User: The target is thymidylate kinase from Acetobacteraceae: MCGEHVGGKCAVSTRHGVFITLEGGEGVGKSTAALRLTALLREAGHEVVATREPGGTPGAEAIRALLLNADTELTAMAQTMLHFAARADHVARVIRPALARGAVVICDRYSDSTMAYQAYGMGVEIGAVAALTRLIGLTPDITFMLEVPEFVSKLRLNLRGEASDRYERMDAEVMARIAQGFRAIAAAEPARCVVLDGTAPPAEVAARMRGIIQARTGR

The starting nanobody, numbered sequentially along its chain, is: QVKLQESGGGLVQPGESLTLSCAVSVRYLDAYVLGWYRQAPGKQREMVASILTNGRAHYLDSVKGRFTVSRDNTKNTVKLQMNSLKPEDTAIYYCNANRLNVLGGYSYWGQGTQVTVSS

Co-folded model of the target and the binder:
Amino acid sequence: MCGEHVGGKCAVSTRHGVFITLEGGEGVGKSTAALRLTALLREAGHEVVATREPGGTPGAEAIRALLLNADTELTAMAQTMLHFAARADHVARVIRPALARGAVVICDRYSDSTMAYQAYGMGVEIGAVAALTRLIGLTPDITFMLEVPEFVSKLRLNLRGEASDRYERMDAEVMARIAQGFRAIAAAEPARCVVLDGTAPPAEVAARMRGIIQARTGR
Amino acid sequence: QVKLQESGGGLVQPGESLTLSCAVSVRYLDAYVLGWYRQAPGKQREMVASILTNGRAHYLDSVKGRFTVSRDNTKNTVKLQMNSLKPEDTAIYYCNANRLNVLGGYSYWGQGTQVTVSS
């Protein structure tokens, strides 16, 4: 069956986009993996839209700036809702149009990050985050969850100079809860989520992601 | 500027109880994960108890059943009830408040209060 019908002829652009997200706590190598995966997919001839959240549109970037502002004290629920407001704009203006034209979208953080950080890390109700996720209405085709042992995460953060008193002392216990949150999400959705070893060389991690995308989607 | 002030420390005998309290100068305490940490001389600081924005609590194994953390978001306080105290509980106890999201976070500490349990 032709996937699109216009004037009695099969439309040339019937291919589907693929929505991929990268997830994981601090120090797991997400940014490097995203960059390498993007290059591999472009070398294979695919249109790739590489993006991140919160952000990706002028409106979502404004919300990102509000979330960064320490002087704007917000309840945990208000922060959660702002993450989803940025997501709604990003999905409508960037992600869905890219998928509609057949692009591969690689998004660094998405709804799973909000669940891990805001619900598991801070204590926002899981049901509330789940309800907001349903309202967005767009689920990734594949989510790569990068993991490292806790000691590796701490070592990487210390070596990168992200060890501010603002971040490091708080993050030991909170980082463990966030990591547990990502593991719980992956366990609940094994068809969508693929757990990867973030201690492997970045090129190897990217090659594994590339192979899984090929196997599952033909891209 | 977030300020945390601990009170309630002191010298006690084994088996006695103490209540630590921490006043937290914020507008919305429910935006924060709160906790109590302790540091004994020559030891690394360790988490004793934490309490999430929804009231769920987590404890160091060695204090489970003896210590109880609680929060009052109306009075902007977090408390640690310490029962059946042992000499091993001797340390400086610090109040801690954390707020974070995927972009980073804010961690704030009190100056600490000494708890000494006689051997």
């Amino acid at each position: 069956m032709c996937g699109e019908h216009v004037g009695g002829k099969c439309a040339v652009s019937t291919r589907h986009g693929v929505f991929i997200t990268l997830e994981g706590g601090e120090g797991v190598g997400k940014s490097t993996a995203a960059l390498r995966l993007t290059a591999l997919l472009r070398e294979a001839g695919h249109e790739v839209v590489a993006t991140r959240e919160p952000g990706g549109t002028p409106g979502a970037e404004a919300i990102r700036a509000l979330l960064l502002n320490a002087d704007t004290e917000l309840t945990a629920m208000a922060q959660t809702m702002l993450h989803f407001a940025a997501r709604a704009d990003h999905v409508a203006r960037v992600i869905r149009p890219a998928l509609a034209r057949g692009a591969v979208v690689i998004c660094d953080r998405y709804s799973d990050s909000t669940m891990a950080y805001q619900a598991y890390g801070m204590g926002v109700e899981i049901g509330a985050v789940a309800a907001l996720t349903r309202l967005i209405g767009l689920t990734p085709d594949i989510t790569f969850m990068l993991e490292v042992p806790e000691f590796v995460s701490k070592l990487r953060l210390n070596l990168r100079g992200e060890a501010s008193d603002r971040y490091e002392r708080m993050d030991a216990e909170v980082m463990a809860r966030i990591a547990q949150g990502f593991r719980a999400i992956a366990a609940a959705e094994p068809a969508r989520c693929v757990v990867l070893d973030g201690t492997a060389p970045p090129a190897e991690v990217a090659a594994r992601m590339r192979g899984i995308i090929q196997a599952r989607t033909g891209r | 500027q977030v300020k945390l002030q601990e009170s309630g420390g002191g010298l006690v005998q084994p088996g006695e109880s103490l209540t630590l309290s921490c006043a937290v100068s914020v507008r919305y305490l429910d935006a924060y994960v709160l906790g109590w940490y302790r540091q004994a001389p020559g030891k690394q600081r360790e988490m004793v108890a934490s309490i999430l924005t929804n009231g769920r609590a987590h404890y160091l194994d060695s204090v489970k059943g003896r210590f109880t953390v609680s929060r009052d978001n109306t009075k902007n306080t977090v408390k640690l009830q310490m029962n059946s105290l042992k000499p091993e509980d001797t340390a400086i106890y610090y109040c801690n408040a954390n707020r974070l999201n995927v972009l980073g976070g804010y961690s704030y500490w009190g100056q600490g209060t000494q708890v000494t349990v006689s051997s």

Reply: The structures and binding effects are predictions, not measurements, and may be mistaken.

User: What do A31G, Y32R, L52T and S107N do to the nanobody?

Reply: Predicted binding is much weaker. In the parent sequence, binder Ala31 rests on target Thr75, Tyr32 hydrogen-bonds to target Glu73, and Leu52 lies against target Gly123 and Arg177. Binder Ser107 has no steady partner. The variant cannot be placed reliably, so disruption of those CDR1 and CDR2 contacts is only a possible cause.

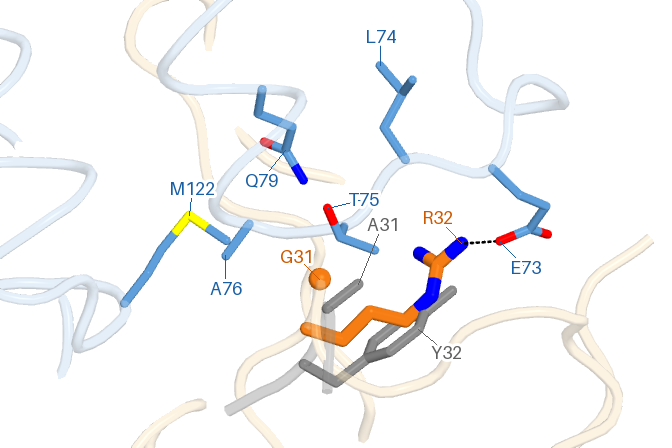
A31G and Y32R near target Glu73, Thr75 and Met122, with old side chains gray, new ones orange and target residues blue. Dashes in these pictures mark polar contacts in a single prediction; the text counts only contacts that most of the models share.

User: What about V33N with L100N?

Reply: This pair also makes predicted binding much weaker, leaving no dependable pose. Binder Val33 in CDR1 and Leu100 in CDR3 both originally touch target Met122, and the leucine also reaches target Tyr117, Met170 and Val174. Polar asparagines probably suit this largely hydrophobic patch poorly.

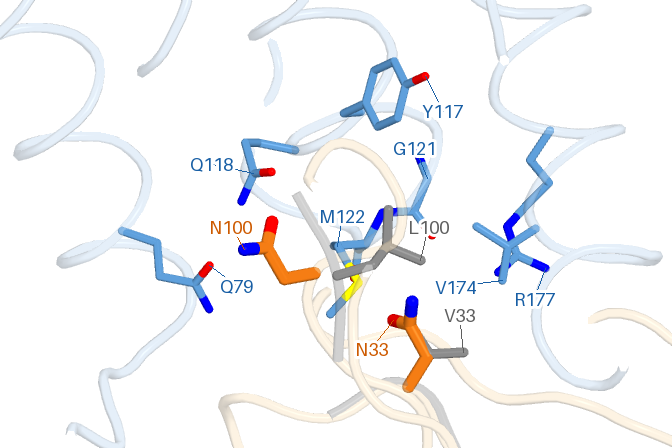
L100N and V33N, overlaid on the parent pose, near target Tyr117, Met122 and Val174.

User: How does a variant with D30N, S50T, N101L and S107Y fare?

Reply: Its predicted binding is weaker. Binder Thr50 gains a hydrogen bond to target Glu173, while Leu101 and Tyr107 meet target Leu68 and Met170, respectively. However, CDR1 loosens its hold on target Thr75, and binder Leu100 leaves target Met170. The losses may outweigh the new contacts.

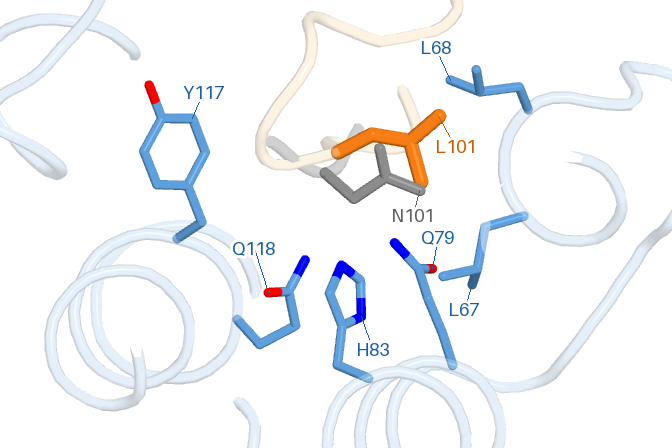
N101L among target Leu67, Leu68, Gln79 and His83.

User: And R56L together with R99H?

Reply: Binding is predicted to be weaker. Binder position 56 has no steady contact either way. In CDR3, Arg99 hydrogen-bonds to the backbone of target Ala70, whereas the shorter histidine bonds to target Gln79. Binder Tyr106 also loses its bond to the target Leu68 backbone. Arginine's reach may help seat the loop.

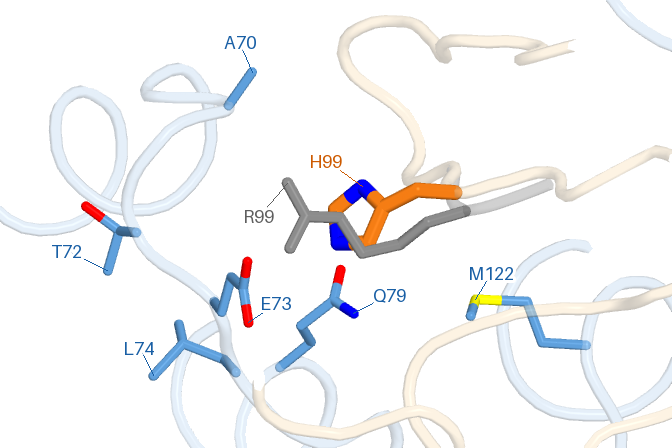
R99H beside target Ala70, Thr72 and Gln79.

User: What happens with Y32K, N54D, L100I and G105D?

Reply: Predicted binding becomes much weaker, and no reliable complex emerges. The substitutions alter binder Tyr32 and Asn54, which hydrogen-bond to target Glu73 and the Gly123 backbone. They also reshape binder Leu100 in the hydrophobic patch and add charge near target Tyr167 and Met170. Any of these could contribute.

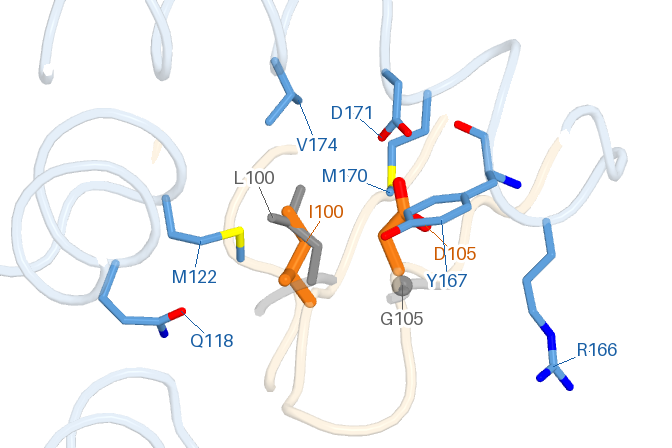
L100I and G105D, overlaid on the parent pose, near target Met122, Tyr167 and Met170.

User: What is the effect of V26G, V102P, L103M and S107Y?

Reply: Predicted binding is about the same, so the parent sequence stays. Binder position 26 still only grazes target Glu73. In CDR3, Pro102 keeps target Arg109 and Tyr117 but trades Pro54 and Ser113 for His83. Binder Met103 retains target Pro54, Arg64 and Leu68, and Tyr107 picks up target Glu168 and Met170. The loop seems to tolerate some nonpolar exchanges, though gains could be masking losses.

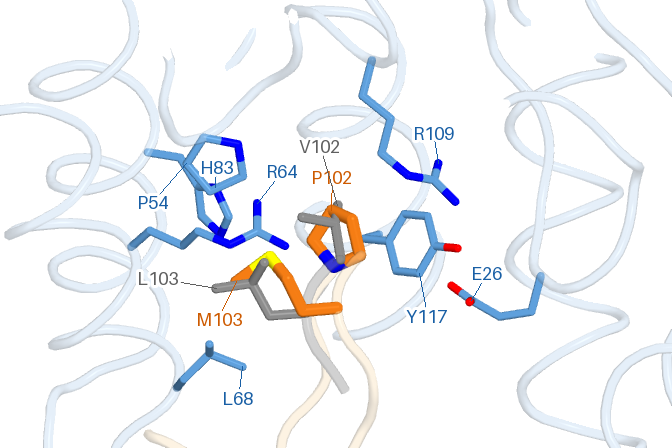
V102P and L103M among target Pro54, Arg64, His83 and Tyr117.

User: How about G104A and Y106F?

Reply: Predicted binding is stronger, and this variant becomes the parent sequence. Without a hydroxyl, binder Phe106 gives up the hydrogen bond to the target Leu68 backbone but still rests on target Ala70. Binder Ala104 only brushes target Leu67 and Leu68. Elsewhere in CDR3, Asn101 settles against target His83 and Ser107 bonds to the target Arg169 backbone. Alanine is less flexible than glycine and may steady the loop, although neither substitution is tested alone.

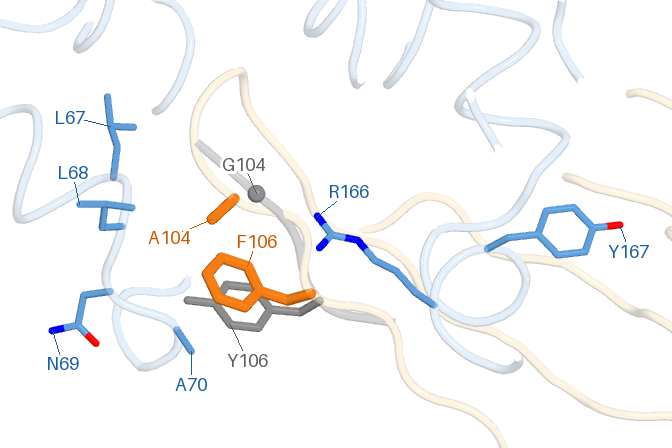
Y106F and G104A near target Leu67, Leu68 and Ala70.

User: On that parent, what do R27D, D30S, R99K and S107D do?

Reply: They leave predicted binding much weaker, with no trustworthy pose. In the parent, binder Arg99 bonds to the backbones of target Ala70 and Thr72, and Ser107 to that of target Arg169. Lysine cannot reproduce arginine's spread of hydrogen-bond donors, and binder Asp27 might repel target Glu73, but both explanations are tentative.

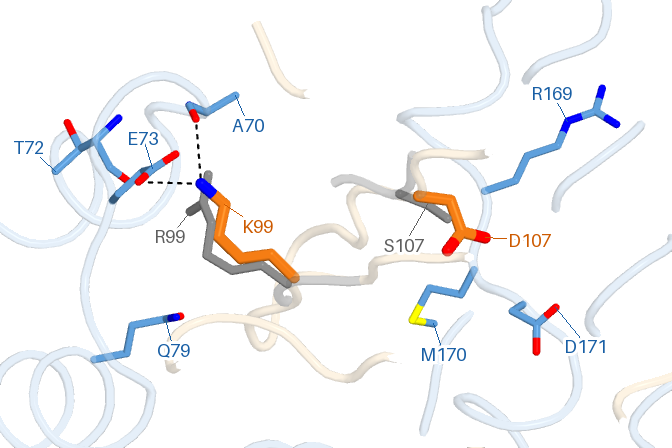
R99K and S107D with target Ala70, Thr72 and Arg169.

User: What about Y32L, V33A, L52F and V102I?

Reply: Again, predicted binding is much weaker. Binder Leu32 cannot make tyrosine's hydrogen bond to target Glu73, and Ala33 offers less surface to target Met122. Binder Phe52 and Ile102 add bulk where the parent already fits against the target. With no reliable placement for the variant, a poor fit remains an inference.

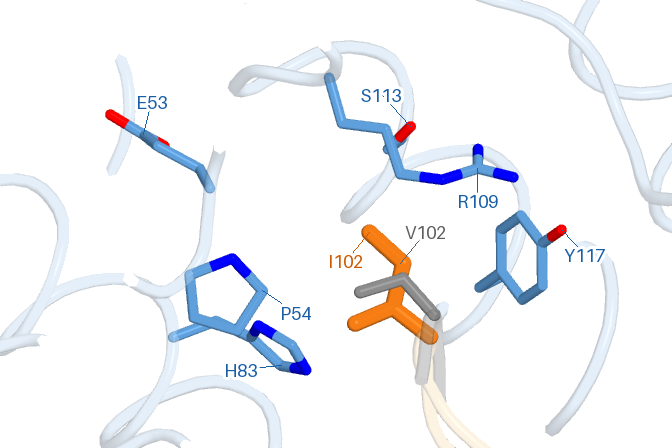
V102I among target Pro54, His83, Ser113 and Tyr117.

User: And S50R with N54L?

Reply: The prediction is much weaker binding. In CDR2, Arg50 forms salt bridges with target Asp171 and Glu173, but also approaches the positive target Arg177. Binder Leu54 loses asparagine's hydrogen bonds to target Glu125 and the Gly123 backbone. Repulsion and lost bonds may cost more than the salt bridges return.

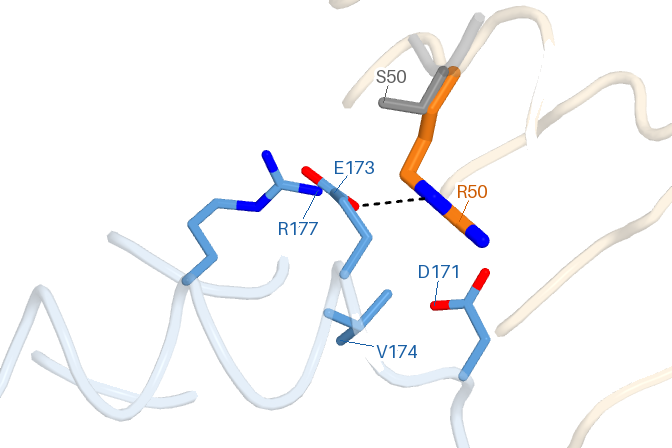
S50R beside target Asp171, Glu173 and Arg177.

User: What comes of N98V and N101L?

Reply: Much weaker binding is predicted. Binder Asn101 hydrogen-bonds to target Gln79 and the Leu67 backbone, while leucine makes neither bond and sits against target Ala70. Binder Val98 gains contact with target Asp171 and Val174, but binder Tyr32 loses target Glu73. Both variants containing N101L fall behind their parents, suggesting that this site prefers a small polar side chain.

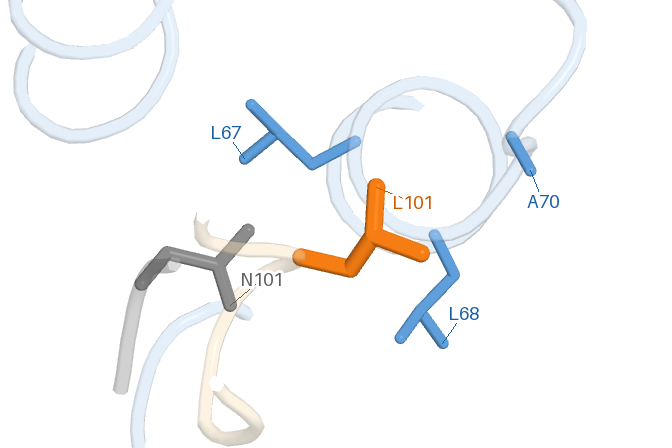
N101L near target Leu67, Leu68 and Ala70, with the parent overlaid on the variant's pose.

User: How do Y32S and S50T compare with the parent?

Reply: Predicted binding is weaker. Binder Ser32 loses both the hydrogen bond and the ring contact with target Glu73, while Thr50, like the serine before it, only skims target Glu173 and Arg177. Losing tyrosine is the likelier cause, and a new salt bridge from binder Arg27 to target Glu73 apparently does not compensate.

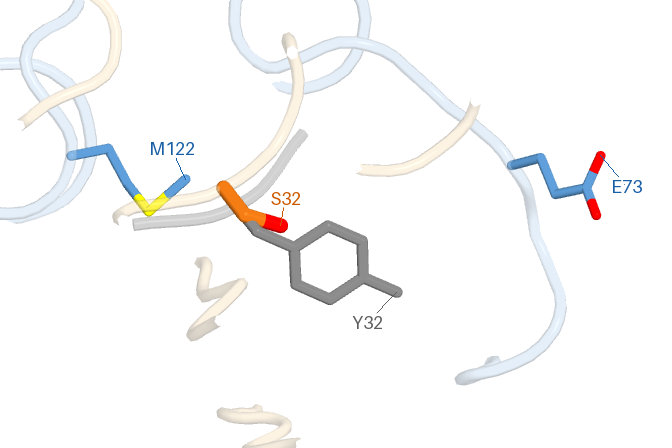
Y32S with target Glu73 and Met122.

User: What about A31Y, T53Y, L100M and G105W?

Reply: These give much weaker predicted binding. The larger side chains touch more of the target: Tyr31 covers target Glu73 through Thr75, Met100 adds target Ile178, and Trp105 spreads over target Met122, Arg169 and their neighbors. Binder position 53 loses one hydrogen bond to the target Met122 backbone, and binder Asn54 loses its bond to target Glu125. The contacts do not readily explain so large a drop.

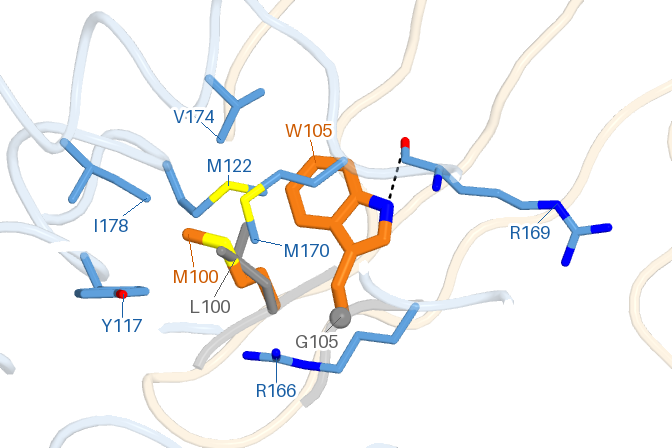
L100M and G105W among target Met122, Arg169, Met170 and Ile178.

User: What follows from R27Y, N96S, G105D and F106L?

Reply: Binding comes out weaker in the prediction. Binder Tyr27 keeps the backbone bond to target Glu73, Leu106 stays on target Ala70, and binder Ser96 has no steady partner. Binder Asp105 puts a charge against the nonpolar target Met170, which may be unfavorable, and binder Ser107 loses its bond to target Arg169.

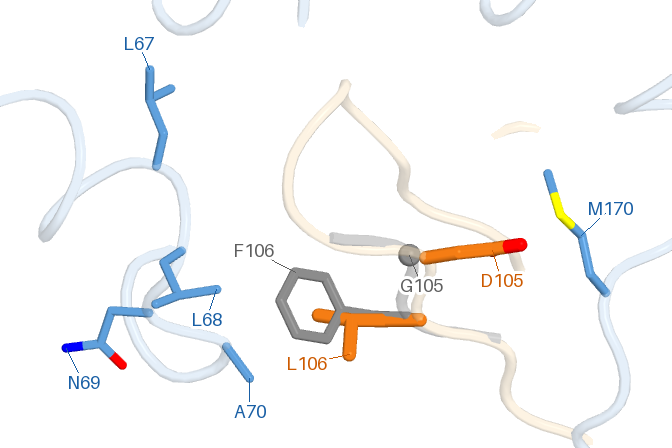
F106L and G105D near target Ala70 and Met170.

User: And V33E, T53M, N96R and L100N?

Reply: Predicted binding is much weaker, without a credible pose. Binder Glu33 and Asn100 replace hydrophobic partners of target Met122 with charged or polar groups. Binder Met53 also lacks threonine's hydroxyl beside that residue's backbone. This fits a need for nonpolar cover on the patch, though no single cause is isolated.

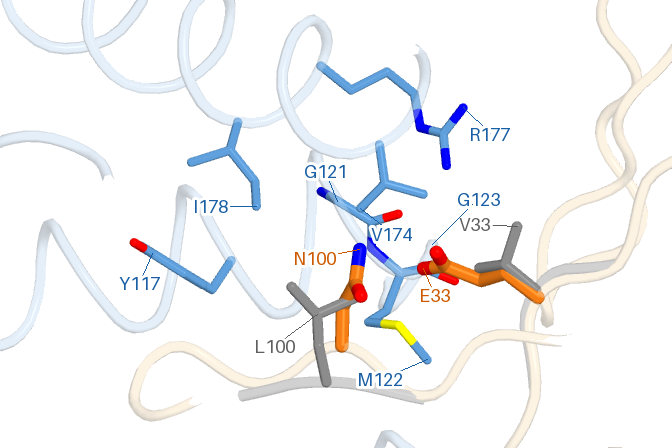
L100N and V33E, overlaid on the parent pose, near target Tyr117, Met122 and Val174.

User: What do A31G, H58Y, N98L and L103V do?

Reply: They make predicted binding stronger, and all are carried forward. Binder Tyr58 lies against target Arg177 and Leu98 against target Val174, where the old residues make only glancing contact. Binder Val103 keeps target Pro54, Arg64 and Leu68 and adds Leu67. Binder Gly31 touches little, but its neighbors Tyr28 and Asp30 regain target Thr75. Better packing at several sites plausibly explains the gain. A31G also appears in the first variant, so a group's outcome need not describe each member.

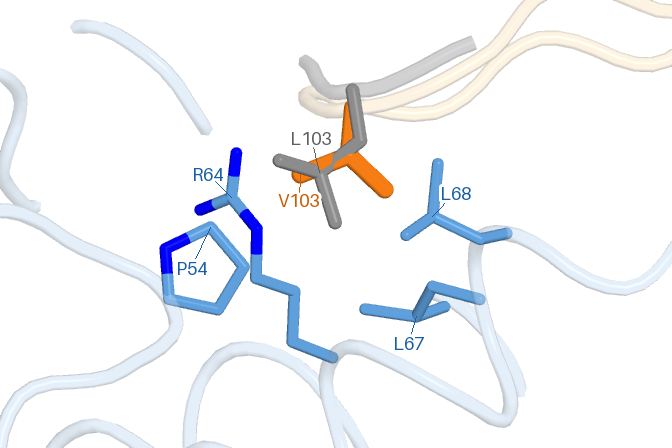
L103V among target Pro54, Arg64, Leu67 and Leu68.

User: Which design is best overall?

Reply: The one combining A31G, H58Y, N98L, L103V, G104A and Y106F. Its predicted binding is much stronger than the starting nanobody's, and its interface is modelled with confidence.

Its sequence is: QVKLQESGGGLVQPGESLTLSCAVSVRYLDGYVLGWYRQAPGKQREMVASILTNGRAYYLDSVKGRFTVSRDNTKNTVKLQMNSLKPEDTAIYYCNALRLNVVAGFSYWGQGTQVTVSS

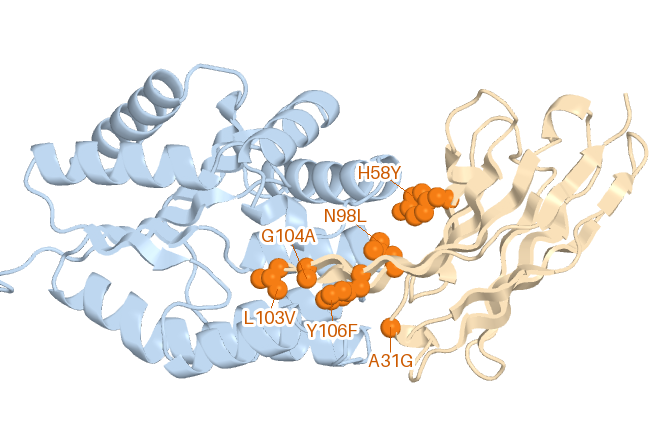
The whole final complex, with the target pale blue, the binder pale orange and side chains that differ from the start as orange spheres.

User: What does this target want from a binder?

Reply: The predictions favor nonpolar cover around target Tyr117, Met122 and Val174, supplied by binder Val33, Leu52, Leu98 and Leu100. Further along CDR3, they favor compact Val102, Val103 and Ala104, with Phe106 lying along target Leu68 to Ala70. In CDR2, an aromatic Tyr58 suits target Arg177.

They also favor keeping specific hydrogen bonds: binder Tyr32 to target Glu73, Thr53 and Asn54 to the target backbone at Met122 and Gly123, Arg99 to the target backbone at Ala70 and Thr72, and Asn101 to target Leu67 and Gln79.

Because the substitutions come in groups, these preferences are inferred. The predictions argue against polar residues at binder positions 33 and 100, leucine at 54 or 101, charge or bulk at 105, and replacing Tyr32 or Arg99. Extra contacts or salt bridges alone do not ensure stronger predicted binding.